Interviewer: What is the target, and where does the binder sit?

Designer: It is a DUF4219 domain-containing protein from Solanum verrucosum, possibly just one domain of it. The site is mostly helical, and a 64-residue minibinder meets it with its first and third helices. Every structure and verdict on binding here is a prediction, untested by experiment.

Interviewer: The target sequence is: MASPLNQQRSQSSTRPPLLDGQFYRYWKIRMRDYLMAEDIEVWNVICKGHYVPTMEVKDGEVTRVISKTRQQYSDSDRPLVQKNHKAMKLLKCGLSVNEYDLISSCESAKEIWDLLRITYEGSEAIRKSKLDLFIT

The starting binder is: SRRLKRALEVVREMVKSVTSGSSSFYDNKDKLKQAREDLKYLIEKGSNTAKAAYRAAERLLELV

Co-folded model of the target and the binder:
């Protein structure tokens, strides 16, 4: 395993790889490796979805769970919310104008990742890997 | 344009449905077909930004 290919993992770039639509599958692998080297929790947010802070609200005897507003975030919420913002930033750095409108309204890095995958990877590969989005 | 924004919203919501395993994806097939036609129209009018969304809509329809 000490081959030239292992140098990719030890040579973390200062710039995320740029998506070329003809070569999405190569970009996907390189971006995953880049994000994992940068911050494994950034990659986890892409895999599992973003953290959404919630709170319980009692209406008489009924308890409902609602999303917090930004003013309601605790000190423990803020770093978890920020992880998604970091993931989205790094993904966007690897995109071109061709993708910006498509992903502009996405609220999570997972949503961006999944949208790009559906767009560029083909339906049969997506069907096959629904339970494991990280197989190339 | 408003047509582009509506079509993008449909595509985004369908991707969320598919990736979450929701069965509601199949209930919205007609909305997705309309979004695809709207995106095709925009491409014919010269929109480059509608091309990625059109490709996504085509892929989503193949999953039905």
């Amino acid at each position: 395993m000490a081959s030239p290919l292992n140098q990719q993992r030890s040579q973390s770039s200062t710039r995320p790889p740029l998506l070329d639509g003809q070569f999405y599958r190569y970009w996907k692998i390189r971006m995953r490796d880049y994000l994992m080297a940068e911050d494994i929790e950034v990659w986890n947010v892409i895999c599992k979805g973003h953290y959404v802070p919630t709170m319980e609200v009692k209406d008489g005897e009924v308890t409902r769970v609602i999303s917090k507003t930004r003013q309601q975030y605790s000190d423990s919420d803020r770093p978890l919310v920020q992880k998604n913002h970091k993931a989205m930033k790094l993904l966007k750095c690897g995109l071109s104008v061709n993708e910006y409108d498509l992903i502009s309204s996405c609220e999570s890095a997972k949503e961006i990742w999944d949208l790009l995958r559906i767009t560029y990877e083909g339906s049969e590969a997506i069907r096959k890997s629904k339970l494991d989005l990280f197989i190339t | 344009s408003r047509r582009l924004k509506r079509a993008l919203e449909v595509v985004r919501e369908m991707v969320k449905s598919v990736t979450s395993g929701s069965s509601s994806f199949y209930d919205n097939k007609d909305k997705l077909k309309q979004a695809r036609e709207d995106l095709k129209y925009l491409i014919e009018k010269g929109s480059n930004t509608a091309k990625a969304a059109y490709r996504a809509a085509e892929r989503l329809l193949e999953l039905v």

How do we follow the numbering and comparisons?

Designer: Residues we discuss numbered up to 64 are the binder's, and higher ones are the target's. Each round makes one substitution in the parent, the best design so far, and is judged against it.

Interviewer: We begin with serine in place of Val11, which only grazes Leu115. What happens?

Designer: Computed binding goes down sharply, and no reliable pose emerges. So faint a contact hardly explains that; valine may support the binder's own fold.

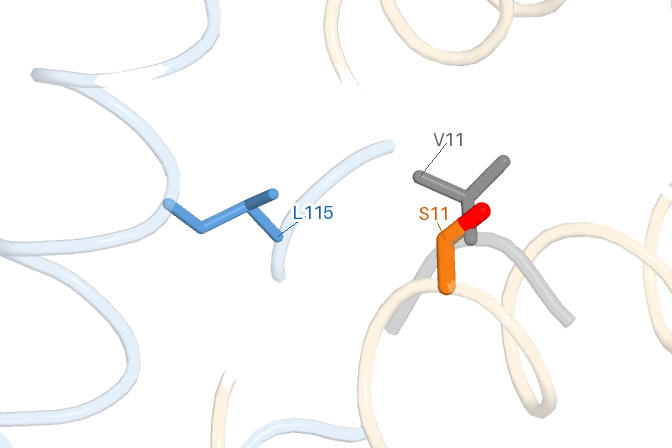
Serine in place of Val11 near Leu115, with the old side chain gray, the new one orange and target residues blue. Throughout, dashed lines are the polar contacts of just the one model drawn; the description keeps to bonds found in a majority of the models.

Interviewer: And threonine in place of Leu63, which lies against Ser123 and Arg127?

Designer: The design is less likely to bind, by the model, and its placement is uncertain. Threonine may be too short to cover that surface.

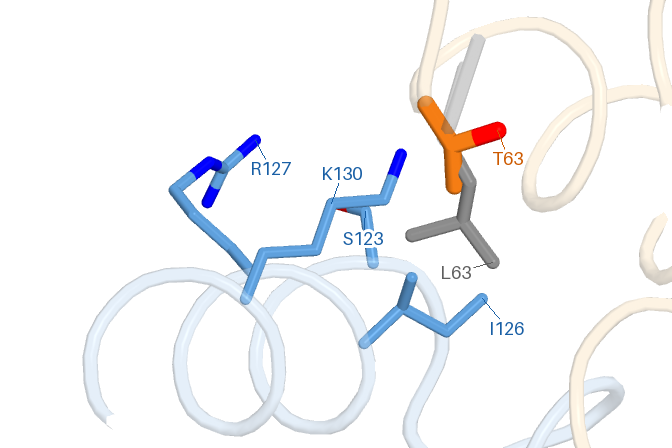
Threonine in place of Leu63, with Ser123, Ile126, Arg127 and Lys130.

Interviewer: Val15 nestles against Asp114, Leu115 and Ile118. What about isoleucine there?

Designer: The modelled interaction gets much weaker, with no dependable pose. Perhaps there is no room for another carbon.

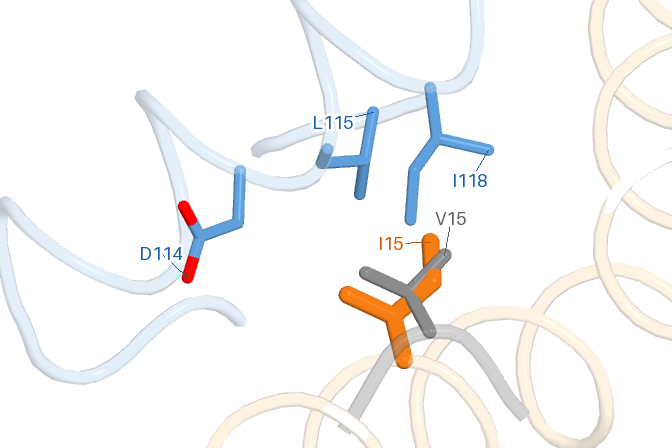
Isoleucine in place of Val15, with Asp114, Leu115 and Ile118.

Interviewer: What of methionine in place of Leu60, which contacts Ile118?

Designer: Computed binding goes down. Methionine still reaches Ile118, and Arg12 and Thr49 gain contacts, but Arg55 loses its hydrogen bond to the Thr119 backbone and its contact with Tyr120. The longer chain may shift the helix.

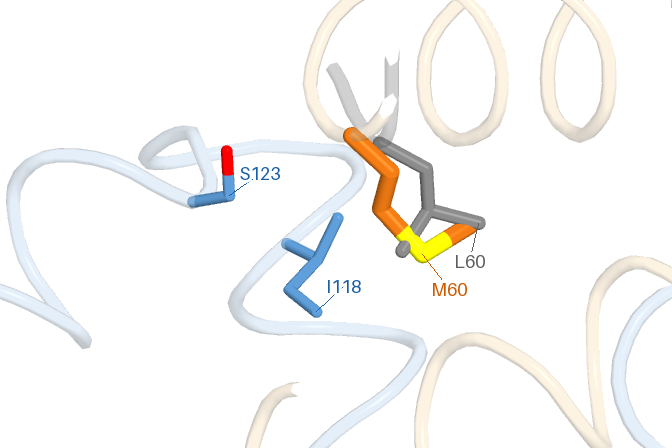
Methionine in place of Leu60, with Ile118 and Ser123.

Interviewer: Back at Leu63, beside Ser123 and Arg127, how does glutamate fare?

Designer: The modelled interaction gets weaker, despite a hydrogen bond to Ser123 and a salt bridge with Arg127. These probably fail to repay the loss of leucine's nonpolar bulk.

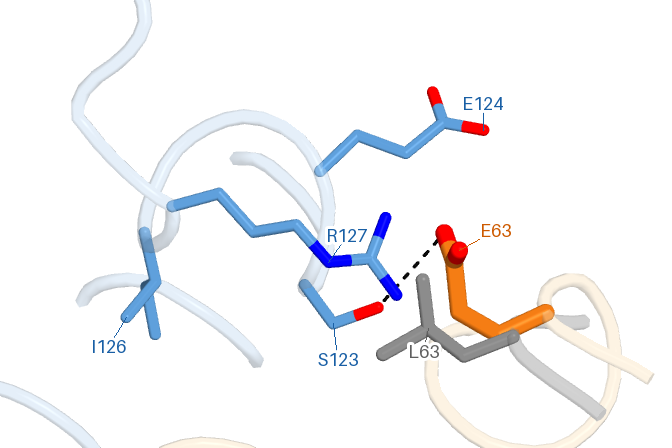
Glutamate in place of Leu63, with Ser123, Glu124, Ile126 and Arg127.

Interviewer: Arg59 touches Ile118, and its backbone hydrogen-bonds to Ser123. What does glutamine do there?

Designer: Computed binding holds about level. Glutamine touches Ile118 and Gly122 and bonds to the Ser123 backbone, so the positive charge seems dispensable.

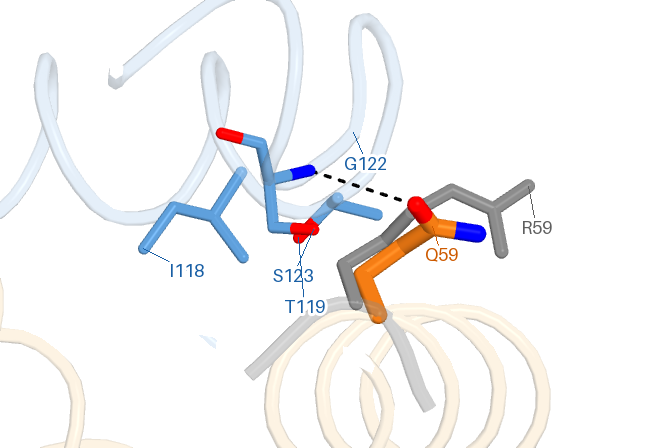
Glutamine in place of Arg59, with Ile118, Thr119, Gly122 and Ser123.

Interviewer: And glutamate in place of Arg12, which hydrogen-bonds to Ser105 and rests against it and Cys106?

Designer: By the model, the design is far less likely to bind, and it has no trustworthy pose. The reversed charge may be repelled by nearby Glu107 and Glu111.

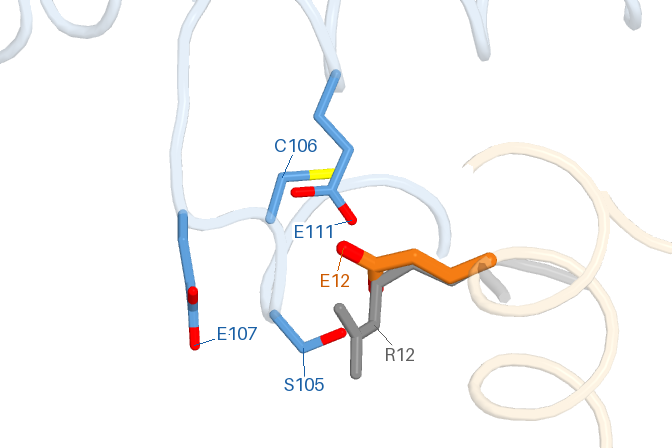
Glutamate in place of Arg12, overlaid on the parent's pose, with Ser105, Cys106, Glu107 and Glu111.

Interviewer: What about tyrosine in place of Arg59, next to Ile118 and Ser123?

Designer: The modelled interaction hardly changes. The ring meets Ile118, Gly122 and Ile126, but Thr49, Arg55 and Glu62 lose hydrogen bonds, which may cancel the gain.

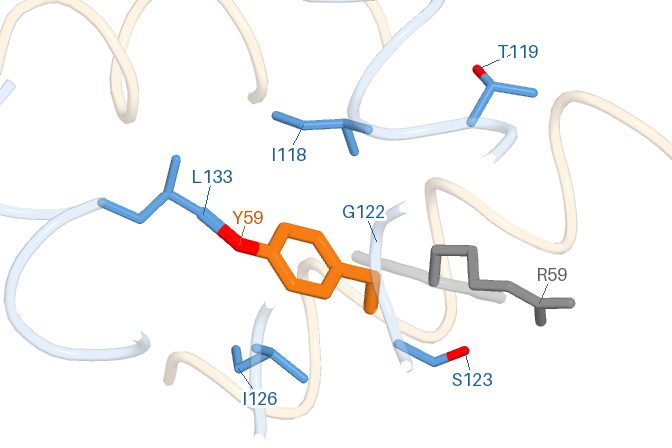
Tyrosine in place of Arg59, with Ile118, Thr119, Gly122, Ser123 and Ile126.

Interviewer: And asparagine in place of that same Arg59?

Designer: Computed binding goes up, and this becomes the parent. Asparagine hydrogen-bonds to the backbone of Ile118 and Thr119 and touches Gly122. Its short amide seems to fit the end of this target helix better than the longer glutamine does.

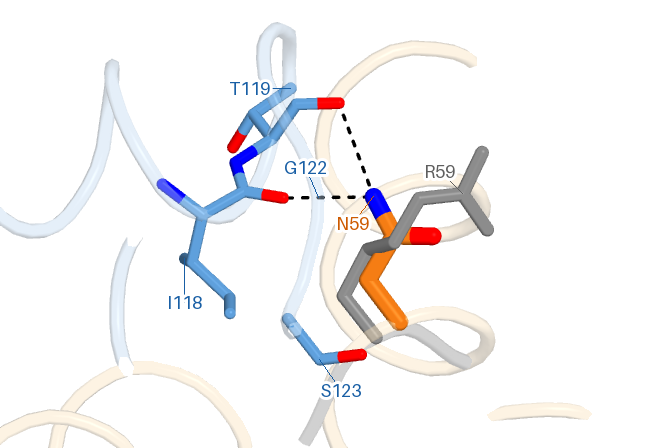
Asparagine in place of Arg59, with Ile118, Thr119, Gly122 and Ser123.

Interviewer: Ala53 just brushes Leu102. How does isoleucine do there?

Designer: The design is less likely to bind, by the model. Isoleucine presses against Leu102, but Leu8 loses contact with Asp101, so the bulk may push the partners apart.

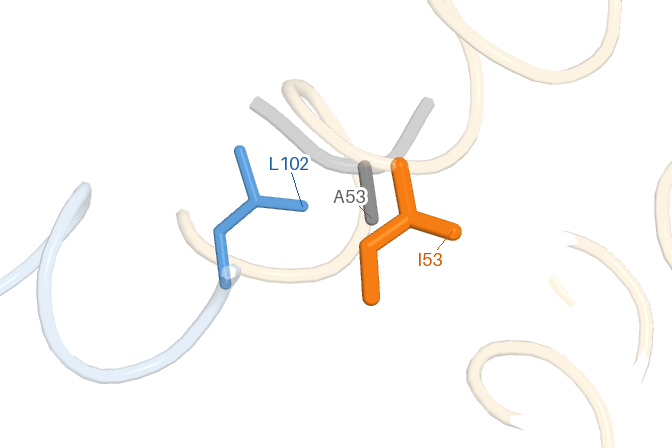
Isoleucine in place of Ala53, with Leu102.

Interviewer: What about arginine in place of Glu62, which touches and hydrogen-bonds to Ser123?

Designer: Computed binding stays much the same. The Ser123 contacts go, and the new residue's backbone bonds to Arg127. Charge seems to matter little here.

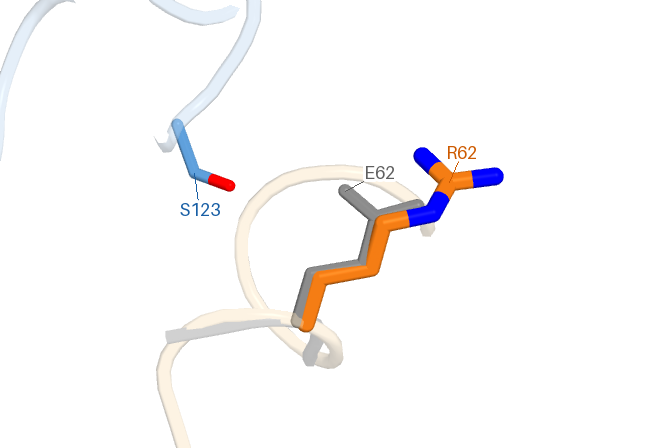
Arginine in place of Glu62, with Ser123.

Interviewer: And isoleucine in place of Val18, which has no lasting target contact?

Designer: The modelled interaction is about as strong as before. A hydrogen bond to Lys130 appears, but it comes from the backbone and needs no particular side chain.

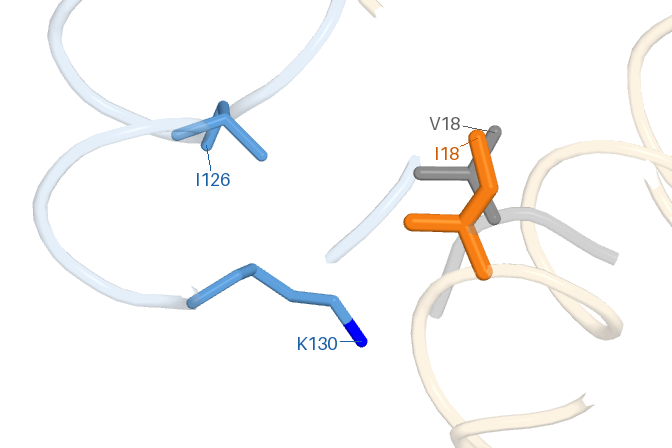
Isoleucine in place of Val18, with Ile126 and Lys130.

Interviewer: Returning to Ala53, at the edge of Leu102, what does threonine do?

Designer: Computed binding goes down steeply, though threonine contacts Leu102. Like isoleucine, it branches close to the backbone, which suits a helix poorly, and burying its hydroxyl may cost still more.

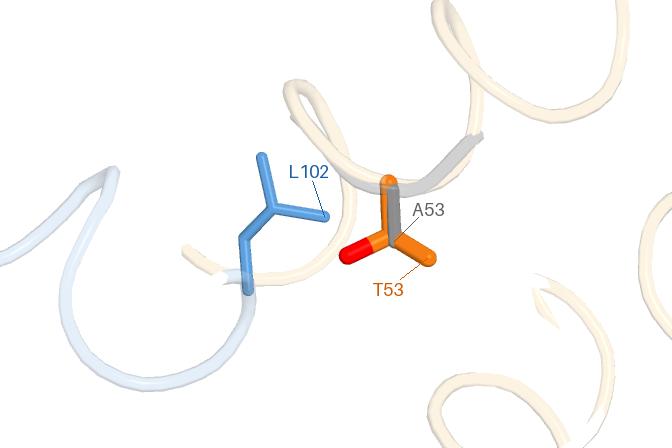
Threonine in place of Ala53, with Leu102.

Interviewer: How about tyrosine in place of Leu63, against Ser123 and Arg127?

Designer: By the model, it is about as likely to bind. Tyrosine lies against Ile126 and Lys130 instead, hydrogen-bonding to the lysine. It may supply the nonpolar bulk that threonine and glutamate lack.

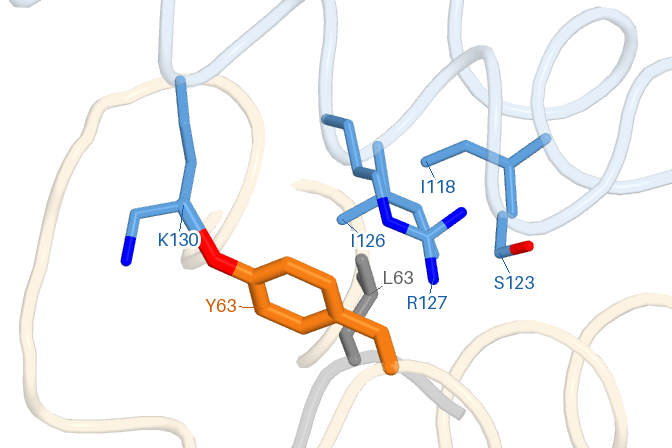
Tyrosine in place of Leu63, with Ser123, Ile126, Arg127 and Lys130.

Interviewer: Leu8 leans on Asp101 and Leu102. What happens with alanine?

Designer: Computed binding barely moves. Alanine only skims both, while Val11 gains contact with Leu102 and Thr49 with Val97, perhaps compensating.

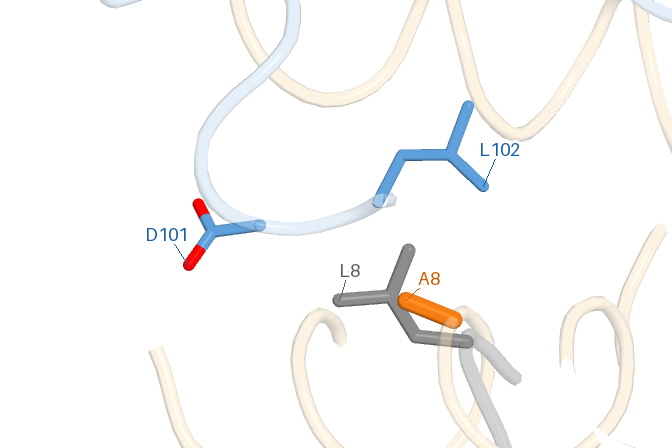
Alanine in place of Leu8, with Asp101 and Leu102.

Interviewer: And alanine in place of Val15, among Asp114, Leu115 and Ile118?

Designer: The modelled interaction gets stronger, giving a new parent. Alanine only lightly touches Leu115 and Ile118. Together with the isoleucine result, this suggests a tight spot where less bulk lets the helix settle.

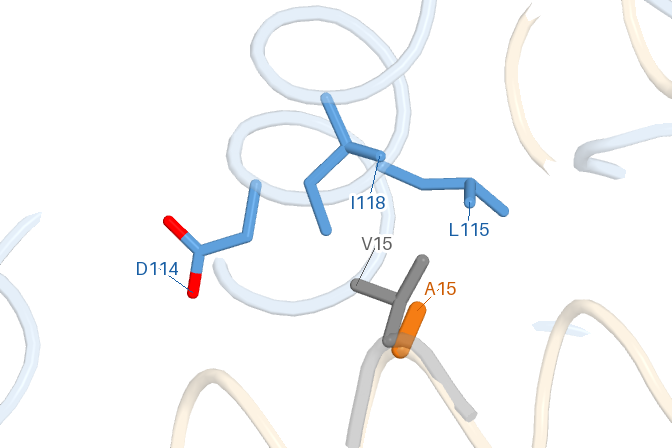
Alanine in place of Val15, with Asp114, Leu115 and Ile118.

Interviewer: In this parent, Arg55 rests on Tyr120. What does asparagine do there?

Designer: Computed binding is essentially unchanged. Asparagine touches Thr119 instead, apparently an even trade.

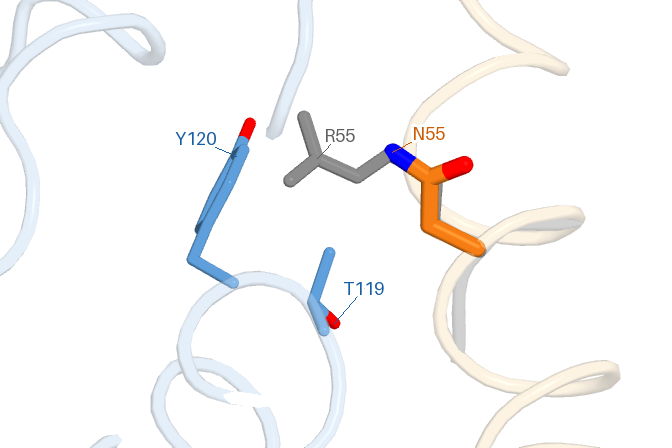
Asparagine in place of Arg55, with Thr119 and Tyr120.

Interviewer: And glutamine in place of Asn48, which grazes Asn98?

Designer: The design is no more or less likely to bind, by the model. Glutamine makes no stable target contact, so the position looks peripheral.

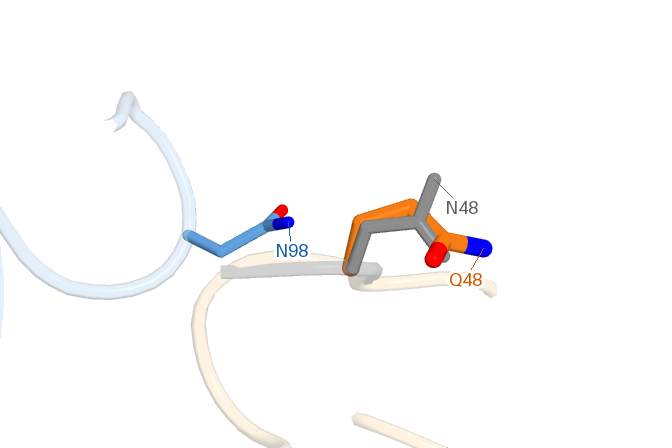
Glutamine in place of Asn48, with Asn98.

Interviewer: What about leucine in place of Thr19, which now simply sits against Asp114?

Designer: Computed binding goes up, and the substitution is kept. Leucine retains Asp114 and reaches Ile118 and Ile126, probably burying more nonpolar surface. Elsewhere, Thr49 meets Tyr100, and the backbones of Thr49 and Ala50 bond to Asp101, while Leu8 leaves Leu102.

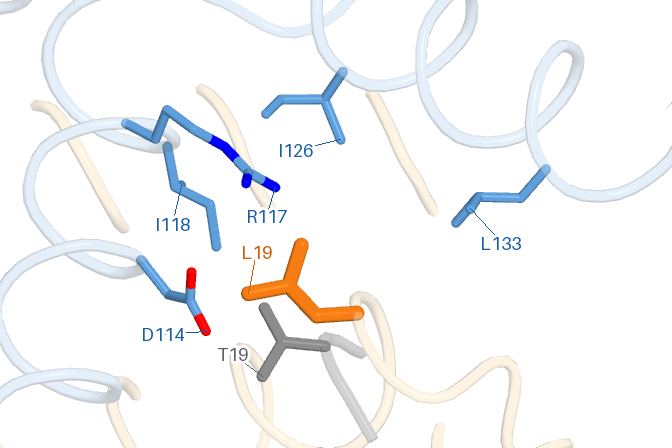
Leucine in place of Thr19, with Asp114, Arg117, Ile118 and Ile126.

Interviewer: Which design comes out best overall?

Designer: The one combining Asn59, Ala15 and Leu19. It is far more likely to bind than the start, by the model, and its interface is confidently predicted.

Its sequence is: SRRLKRALEVVREMAKSVLSGSSSFYDNKDKLKQAREDLKYLIEKGSNTAKAAYRAAENLLELV

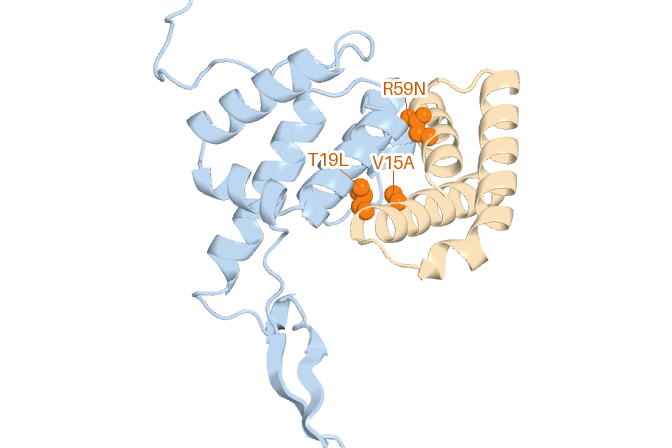
The final complex, with the target pale blue, the binder pale orange and the side chains that differ from the start as orange spheres.

Interviewer: So what does this target want from a binder?

Designer: The predictions favor nonpolar cover around Ile118 and Ile126, from leucines at 19, 60 and 63, with tyrosine tolerated at 63. They favor a short amide at 59 to bond with the backbone of Ile118 and Thr119, and small alanines at 15 and 53. Thr49, Ala50 and Ala52 hold the other end through hydrogen bonds to Asp101 and Asn98. Arg12 and Val11 are worth keeping, while 8, 18, 48, 55 and 62 tolerate the substitutions tried. The predictions argue against branched side chains at 15 or 53, glutamate at 12, serine at 11, methionine at 60, and threonine or glutamate at 63.